Exploring a nanobody interface with 3-ketosteroid-delta-1-dehydrogenase

The target is 3-ketosteroid-delta-1-dehydrogenase from Bacillales, or possibly one domain of it: MCLSVSEIRRSITGYEEQYDITSTGRIIIKRTNRARHSKGNEYGYKYVHLIKNGERKLYNTFELWHREFGKYYNESQYKGLK

The starting binder is a nanobody of 118 residues: QVQLQESGGGLVQAGGSLRLSCAASGTTISDSTNGWYRQAPGKEREFVATIFSSGPTFYADSVKGRFTISRDNAKNTVYLQMNSLKPEDTAVYYCAVDDFSDNPRRYWGQGTQVTVSS

Backbone model:
Amino acid sequence: MCLSVSEIRRSITGYEEQYDITSTGRIIIKRTNRARHSKGNEYGYKYVHLIKNGERKLYNTFELWHREFGKYYNESQYKGLK
Amino acid sequence: QVQLQESGGGLVQAGGSLRLSCAASGTTISDSTNGWYRQAPGKEREFVATIFSSGPTFYADSVKGRFTISRDNAKNTVYLQMNSLKPEDTAVYYCAVDDFSDNPRRYWGQGTQVTVSS
């Protein structure tokens, strides 16, 4: 399966060593190159914990997406939960 | 205990305007993401608008340019200004407030009916 040529990844600001987010709203763990899932669904979460230096913080996934992509992408391109 | 009280719904002719309010108690809206969602009979609830905790707003494509979300932190109240209303906007409108404390939750209002006649 080829990835869509329109989906891109950016590092999550403040977590540049640990996590990327995609233009469709997937959170990618950089170390393993695997997407976060909820109940087998890589888009199945409104909230995500991000871990850096042993500290865990909770984020709204839609807000993370908007921070990285919202200026250039419209709401319909986000496939996650809102 | 968090409570959300929506108001401002009603019957309006196409092209008209309504302003919805959502007064919150038991949580501080400025610390969280707030949003409006709507549900027409027999349909899934759909996203309308959000104001993120950091301040930016974002809208569903179907309402962009017509609806404006805002909040008044002193009154702990979220608003949805709805202009140029269309019959397709007819739905029950729900306010949502996220709580990111120790146990993250989303709280919902009871809903307010908006009916747009042609």
């Amino acid at each position: 399966m080829c990835l869509s040529v329109s989906e891109i990844r950016r590092s999550i600001t403040g977590y540049e060593e640990q996590y990327d987010i995609t233009s469709t709203g997937r959170i990618i763990i950089k170390r393993t190159n695997r997407a976060r899932h909820s109940k087998g669904n890589e888009y199945g979460y409104k909230y995500v914990h991000l871990i850096k230096n042993g500290e865990r913080k909770l984020y709204n996934t839609f807000e993370l997406w908007h921070r990285e992509f919202g200026k250039y992408y419209n709401e319909s391109q986000y496939k996650g939960l809102k | 205990q968090v409570q959300l009280q929506e108001s401002g719904g009603g019957l309006v002719q196409a092209g008209g305007s309504l302003r919805l309010s959502c007064a919150a108690s038991g949580t501080t809206i400025s610390d969280s993401t707030n949003g409006w969602y709507r549900q027409a009979p027999g349909k899934e609830r759909e996203f309308v608008a959000t104001i993120f905790s950091s301040g930016p707003t974002f809208y569903a494509d179907s309402v962009k340019g017509r609806f404006t979300i805002s909040r008044d932190n002193a009154k702990n109240t979220v608003y949805l200004q709805m202009n140029s209303l269309k019959p397709e906007d007819t739905a029950v409108y729900y306010c949502a407030v996220d709580d990111f404390s120790d146990n993250p939750r989303r709280y919902w209002g009871q809903g307010t009916q908006v009916t747009v006649s042609s």

Residues are numbered sequentially along each chain, not by an antibody scheme. All structures and binding outcomes here are computed predictions, and none has been measured.

The site has a helical part, where the target's Phe62, Glu63, His66 and Glu75 meet the nanobody's CDR2 loop and framework. The CDR3 loop lies against the target's Tyr47, Leu58 and Asn60, all in strands, and reaches the loop residues Lys46 and Lys82. The starting design is the current lead unless a candidate improves on it.

The first candidate, Phe58Lys in CDR2, is predicted to bind much more weakly. The original ring rests against the target's Phe62, Trp65, His66, Asn74 and Glu75, while the lysine version has no reliable placement. A charged chain probably suits this partly aromatic patch poorly.

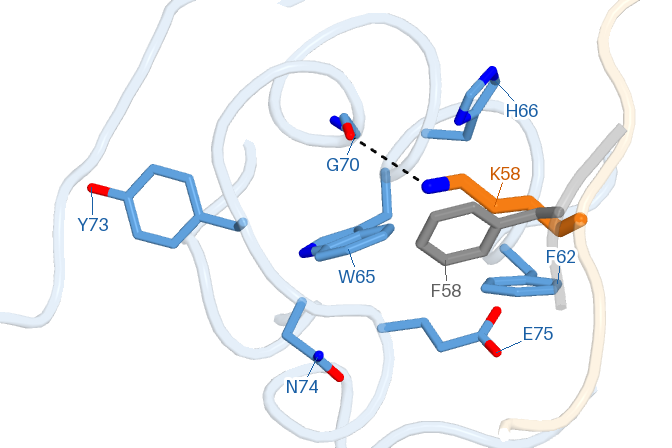
Phe58Lys, with the old side chain in gray, the new one in orange, and target residues including Phe62, Trp65 and His66 in blue. Throughout, dashed lines are the polar contacts of just the one model drawn; the text counts only contacts that most of the models share.

Pairing Pro56Leu in CDR2 with Asp98Glu in CDR3 is computed to be strongly unfavorable. In the current lead, Pro56 touches the target's His66, and Asp98 both hydrogen-bonds to and lies against its Tyr47. The new complex is uncertain, and either change could be responsible.

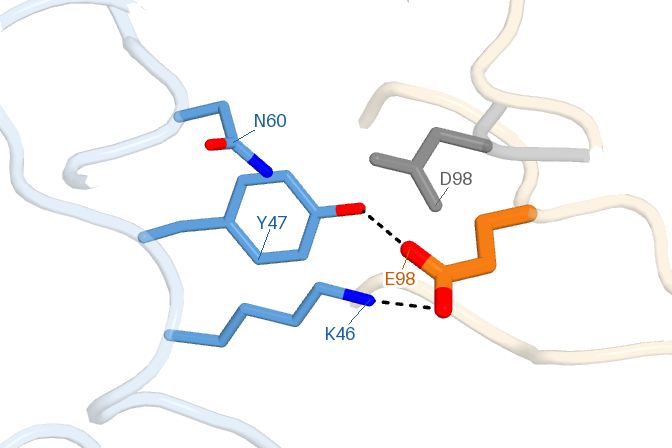
Asp98Glu beside the target's Lys46, Tyr47 and Asn60.

Phe58Val is predicted to bind more tightly and becomes the current lead. Valine keeps contact with the target's Phe62, His66 and Glu75 but gives up Trp65 and Asn74. Elsewhere, the binder's Asp61 trades packing for a hydrogen bond with Asn74, and its Ser53 loses a hydrogen bond to the target's Glu63. A compact nonpolar group may cover the center of this patch while letting its neighbors settle.

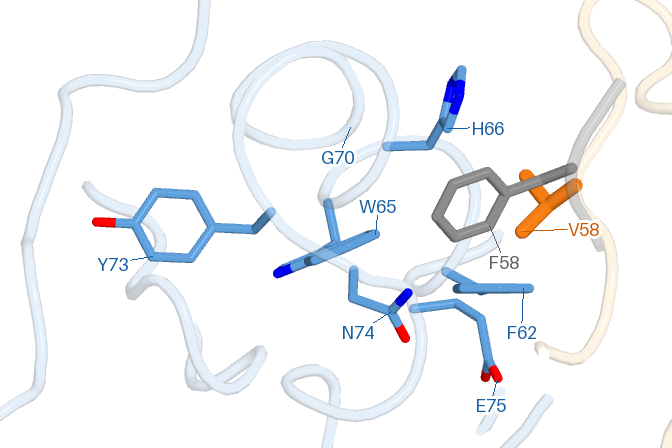
Phe58Val among target residues including Phe62, His66 and Glu75.

With Asp98His, predicted binding is far weaker. The aspartate's hydrogen bond to the target's Tyr47 has no clear successor, since the candidate cannot be positioned with confidence. A bulkier, mostly neutral ring may be a poor stand-in for a short carboxylate.

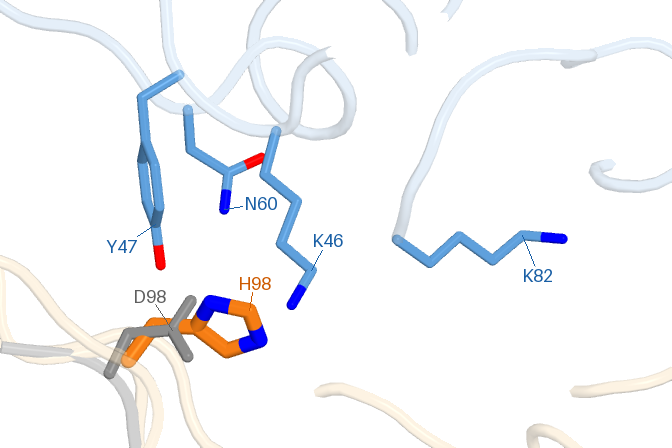
Asp98His overlaid on the earlier pose, near the target's Lys46, Tyr47 and Asn60.

Arg106Tyr, in CDR3, is computed to be highly unfavorable and leaves the binding geometry unresolved. Arginine lies along the target's Lys46 and hydrogen-bonds to the backbone of its Lys82. Tyrosine removes a pairing of like charges, but arginine's reach and hydrogen bonding seem to matter more.

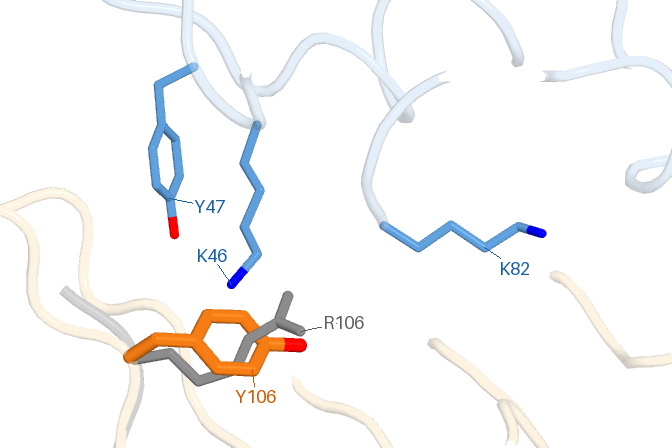
Arg106Tyr overlaid on the earlier pose, with the target's Lys46, Tyr47 and Lys82.

The candidate with Ser54His in CDR2 is predicted to bind more weakly. Histidine keeps serine's hydrogen bond to the target's Glu63 and adds packing against Glu63 and Arg67. The binder also gains hydrogen bonds from Thr33 and Ser53 to Glu63, and from Asp98 to the target's Asn60. These richer contacts do not explain the result.

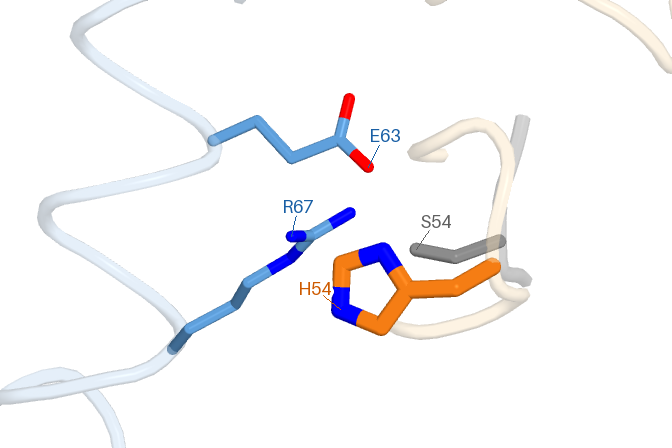
Ser54His next to the target's Glu63 and Arg67.

Combining Thr33Tyr in CDR1 with Arg106Tyr gives much weaker predicted binding and no dependable structure. Thr33 only grazes the target's Asn60, whereas Arg106 bonds to its Lys82 backbone. Arg106Tyr is costly by itself, so this says little about position 33.

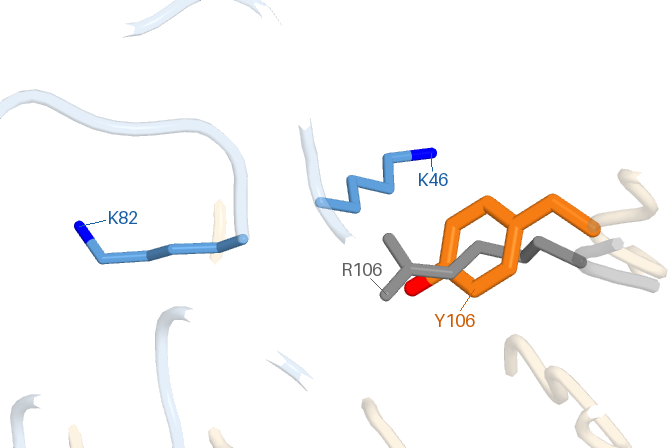
Arg106Tyr superimposed on the earlier pose, by the target's Lys46 and Lys82.

Phe52Tyr, in CDR2, is computed to be very unfavorable. Phenylalanine nestles against the target's Phe62, Glu63 and His66, and adding just a hydroxyl leaves the complex ill defined. There may be no room for that polar group, or no partner for it.

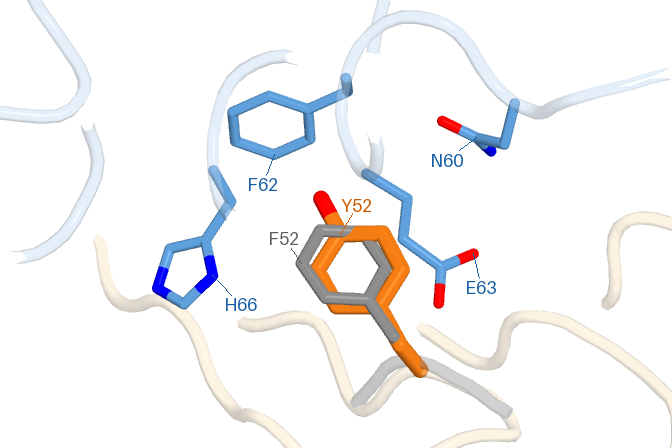
Phe52Tyr overlaid on the earlier pose, with the target's Phe62, Glu63 and His66.

At the same position, Phe52Leu is predicted to bind far more weakly, with no trustworthy arrangement of the two chains. Leucine is still hydrophobic, so the target's Phe62 and His66 may need the shape of a flat ring as well.

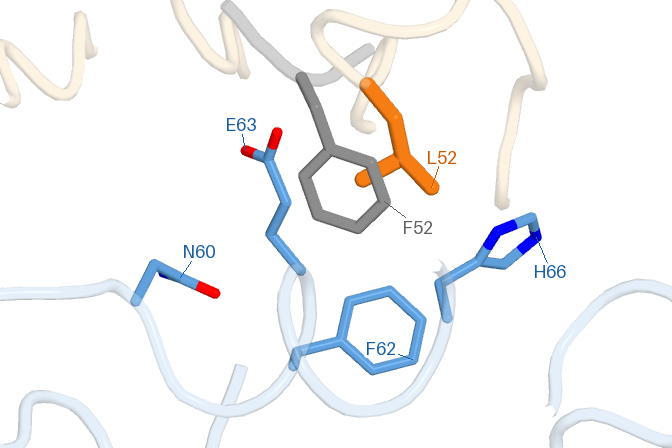
Phe52Leu facing the target's Phe62, Glu63 and His66.

Val58Asp sharply weakens predicted binding. Valine's contacts with the target's Phe62, His66 and Glu75 give way to an uncertain placement. Repulsion from Glu75 could contribute, but lysine also fares badly here, which suggests that burying either charge is costly.

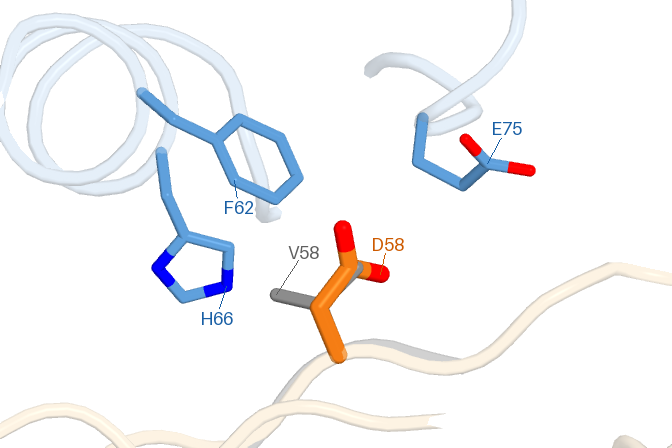
Val58Asp set on the earlier pose, near the target's Phe62, His66 and Glu75.

Arg106Pro is computed to be strongly unfavorable, and no convincing complex emerges. Proline cannot replace arginine's hydrogen bond to the target's Lys82, has little length to lay along Lys46, and may also bend CDR3.

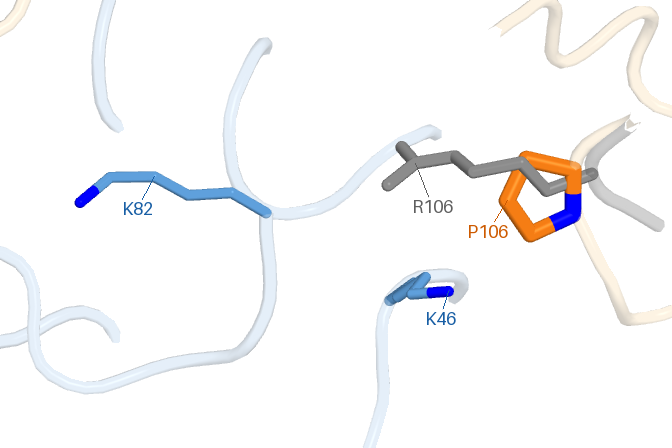
Arg106Pro overlaid on the earlier pose, with the target's Lys46 and Lys82.

Tyr59Ile, in CDR2, is computed to be favorable and joins Val58 in the current lead. Both tyrosine and isoleucine only brush the target's Glu75. The difference appears at the binder's Asp61, which swaps its hydrogen bond to the target's Asn74 for packing, and gains packing and a backbone hydrogen bond with Glu75. The benefit is therefore probably indirect.

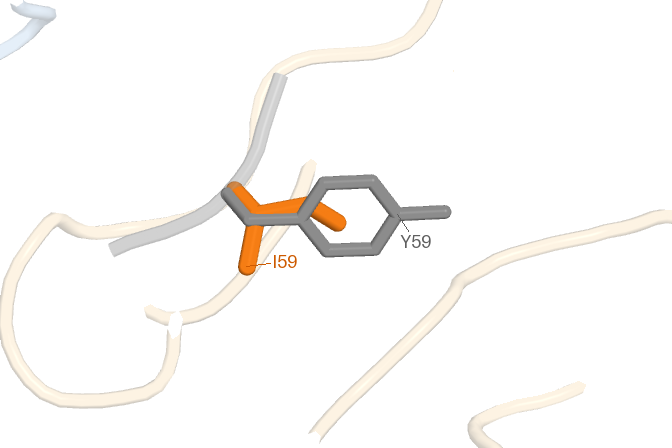
Tyr59Ile, with no target residue close enough to draw.

For Asp98Tyr, the prediction is much weaker binding, without a settled orientation. A large ring replaces the small acid that bonds to the target's Tyr47. Together with the histidine result, this suggests a need for aspartate's size, its charge, or both.

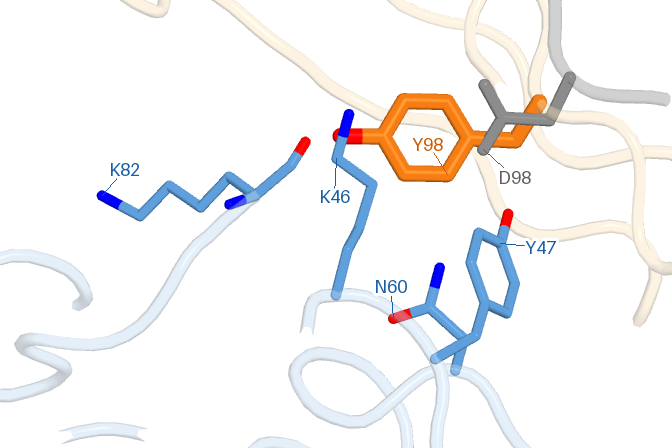
Asp98Tyr superimposed on the earlier pose, beside the target's Lys46, Tyr47 and Asn60.

Ser54Asn is predicted to bind much more weakly. Serine's hydrogen bond to the target's Glu63 dwindles to a faint touch, and the nanobody shifts. Its Thr33 loses a hydrogen bond to the target's Asn60, while its Thr50 and Asp61 come away from the target's Phe62 and Asn74, respectively. Both replacements at position 54 are larger than serine, so size may matter.

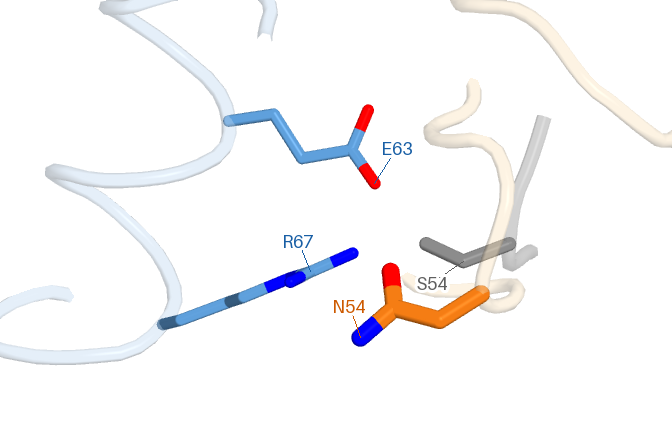
Ser54Asn with the target's Glu63 and Arg67.

Together, Phe52Ser and the CDR3 change Asp102Asn are computed to be highly unfavorable, leaving the interface in doubt. One removes the ring that meets the target's Phe62, Glu63 and His66. The other neutralizes an aspartate that hydrogen-bonds to the target's His49 and forms a salt bridge with its Arg56. Their effects cannot be separated.

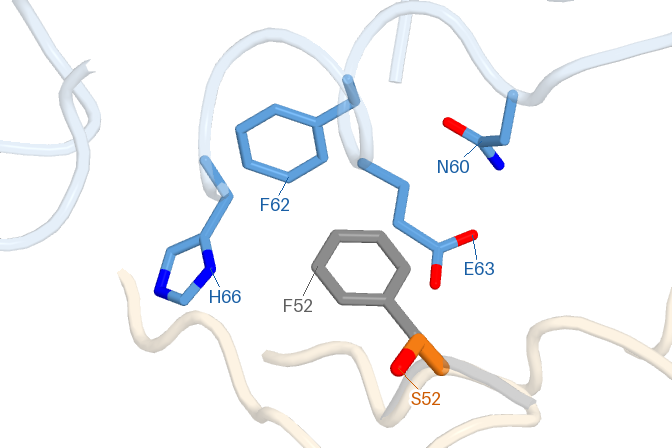
Phe52Ser set on the earlier pose, near the target's Phe62, Glu63 and His66.

Val58Phe, which restores the starting residue, is predicted to bind far more weakly. The ring again reaches the target's Trp65 and Asn74, and the binder's Pro56 regains contact with the target's His66. However, the binder's Thr33 loses its hydrogen bond to the target's Asn60, and Asp61 stops resting against the target's Glu75. The larger side chain may gain its contacts at the expense of the fit elsewhere.

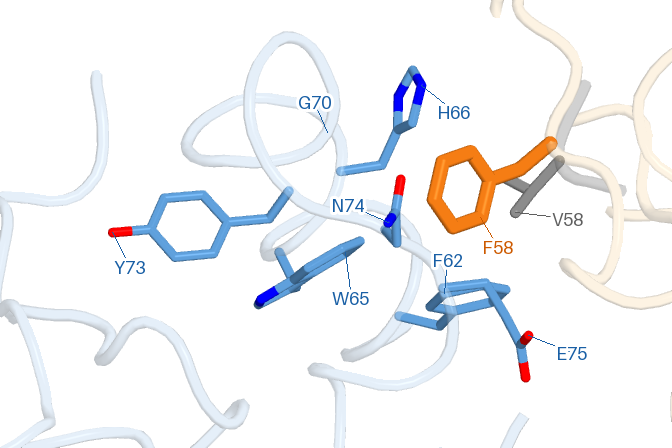
Val58Phe among target residues including Phe62, Trp65, His66, Asn74 and Glu75.

A candidate carrying Asp31Thr in CDR1 and Phe100Val in CDR3 is predicted to bind more tightly, and both changes enter the current lead. Position 31 has no lasting target contact before or after. At position 100, valine keeps phenylalanine's contact with the target's Tyr47 but lets go of Leu58. The contacts do not account for the gain, and neither change can be credited alone.

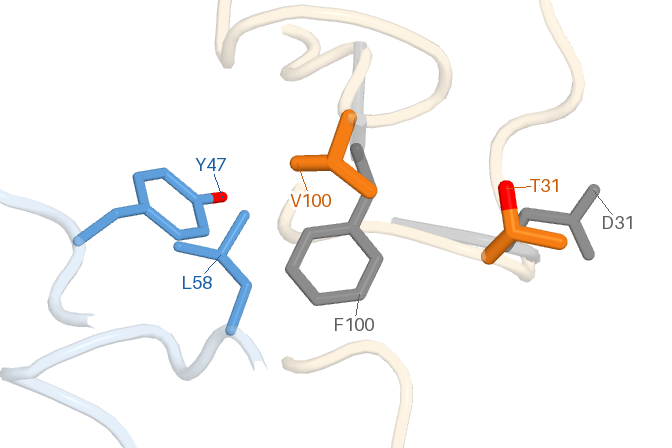
Phe100Val and Asp31Thr, with the target's Tyr47 and Leu58.

Val100Trp with Arg106Tyr is computed to be very unfavorable. In the current lead, Val100 sits against the target's Tyr47, and Arg106 engages the target's Lys46 and Lys82. The candidate finds no reliable position, but since Arg106Tyr does that alone, tryptophan's effect remains unknown.

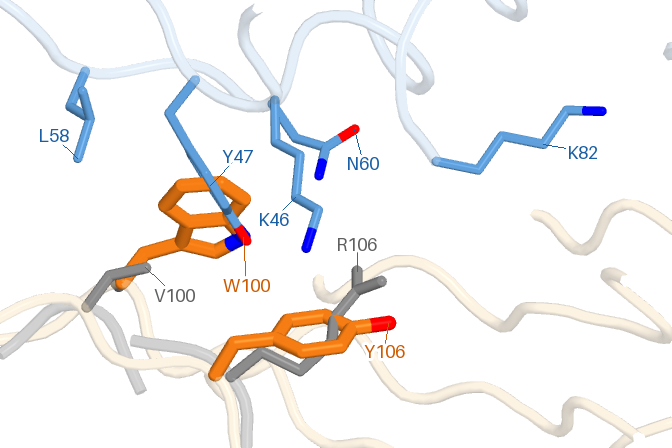
Val100Trp and Arg106Tyr overlaid on the earlier pose, near the target's Lys46, Tyr47, Leu58 and Lys82.

The best design carries Asp31Thr, Phe58Val, Tyr59Ile and Phe100Val. It is predicted to bind far more tightly than the starting nanobody, and its interface is modeled with confidence.

Its sequence is: QVQLQESGGGLVQAGGSLRLSCAASGTTISTSTNGWYRQAPGKEREFVATIFSSGPTVIADSVKGRFTISRDNAKNTVYLQMNSLKPEDTAVYYCAVDDVSDNPRRYWGQGTQVTVSS

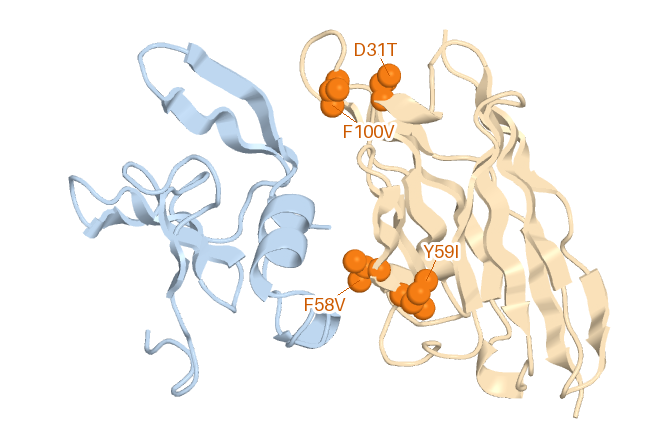
The whole final complex, with the target in pale blue, the binder in pale orange, and side chains that differ from the start as orange spheres.

On the helical part of the site, the predictions favor nonpolar side chains of particular shapes: phenylalanine at binder position 52 and a compact valine at 58, both against the target's Phe62 and His66. The binder's Phe47 and Thr50 also meet Phe62, and a small serine at 54 hydrogen-bonds to the target's Glu63. Isoleucine is favored at 59, perhaps because it helps the binder's Asp61 settle against the target's Asn74 and Glu75.

Along the strands and loops, the predictions favor keeping the binder's Asp98, bonded to the target's Tyr47, and its Arg106, which joins the framework's Tyr37 in bonding to the target's Lys82 backbone. Valine at 100 and threonine at 31 are supported only as a pair. The changes to avoid are tyrosine or leucine at 52, larger side chains at 54, a charge or a bulky ring at 58, rings at 98, and tyrosine or proline at 106. Extra contacts alone do not ensure tighter predicted binding to this target.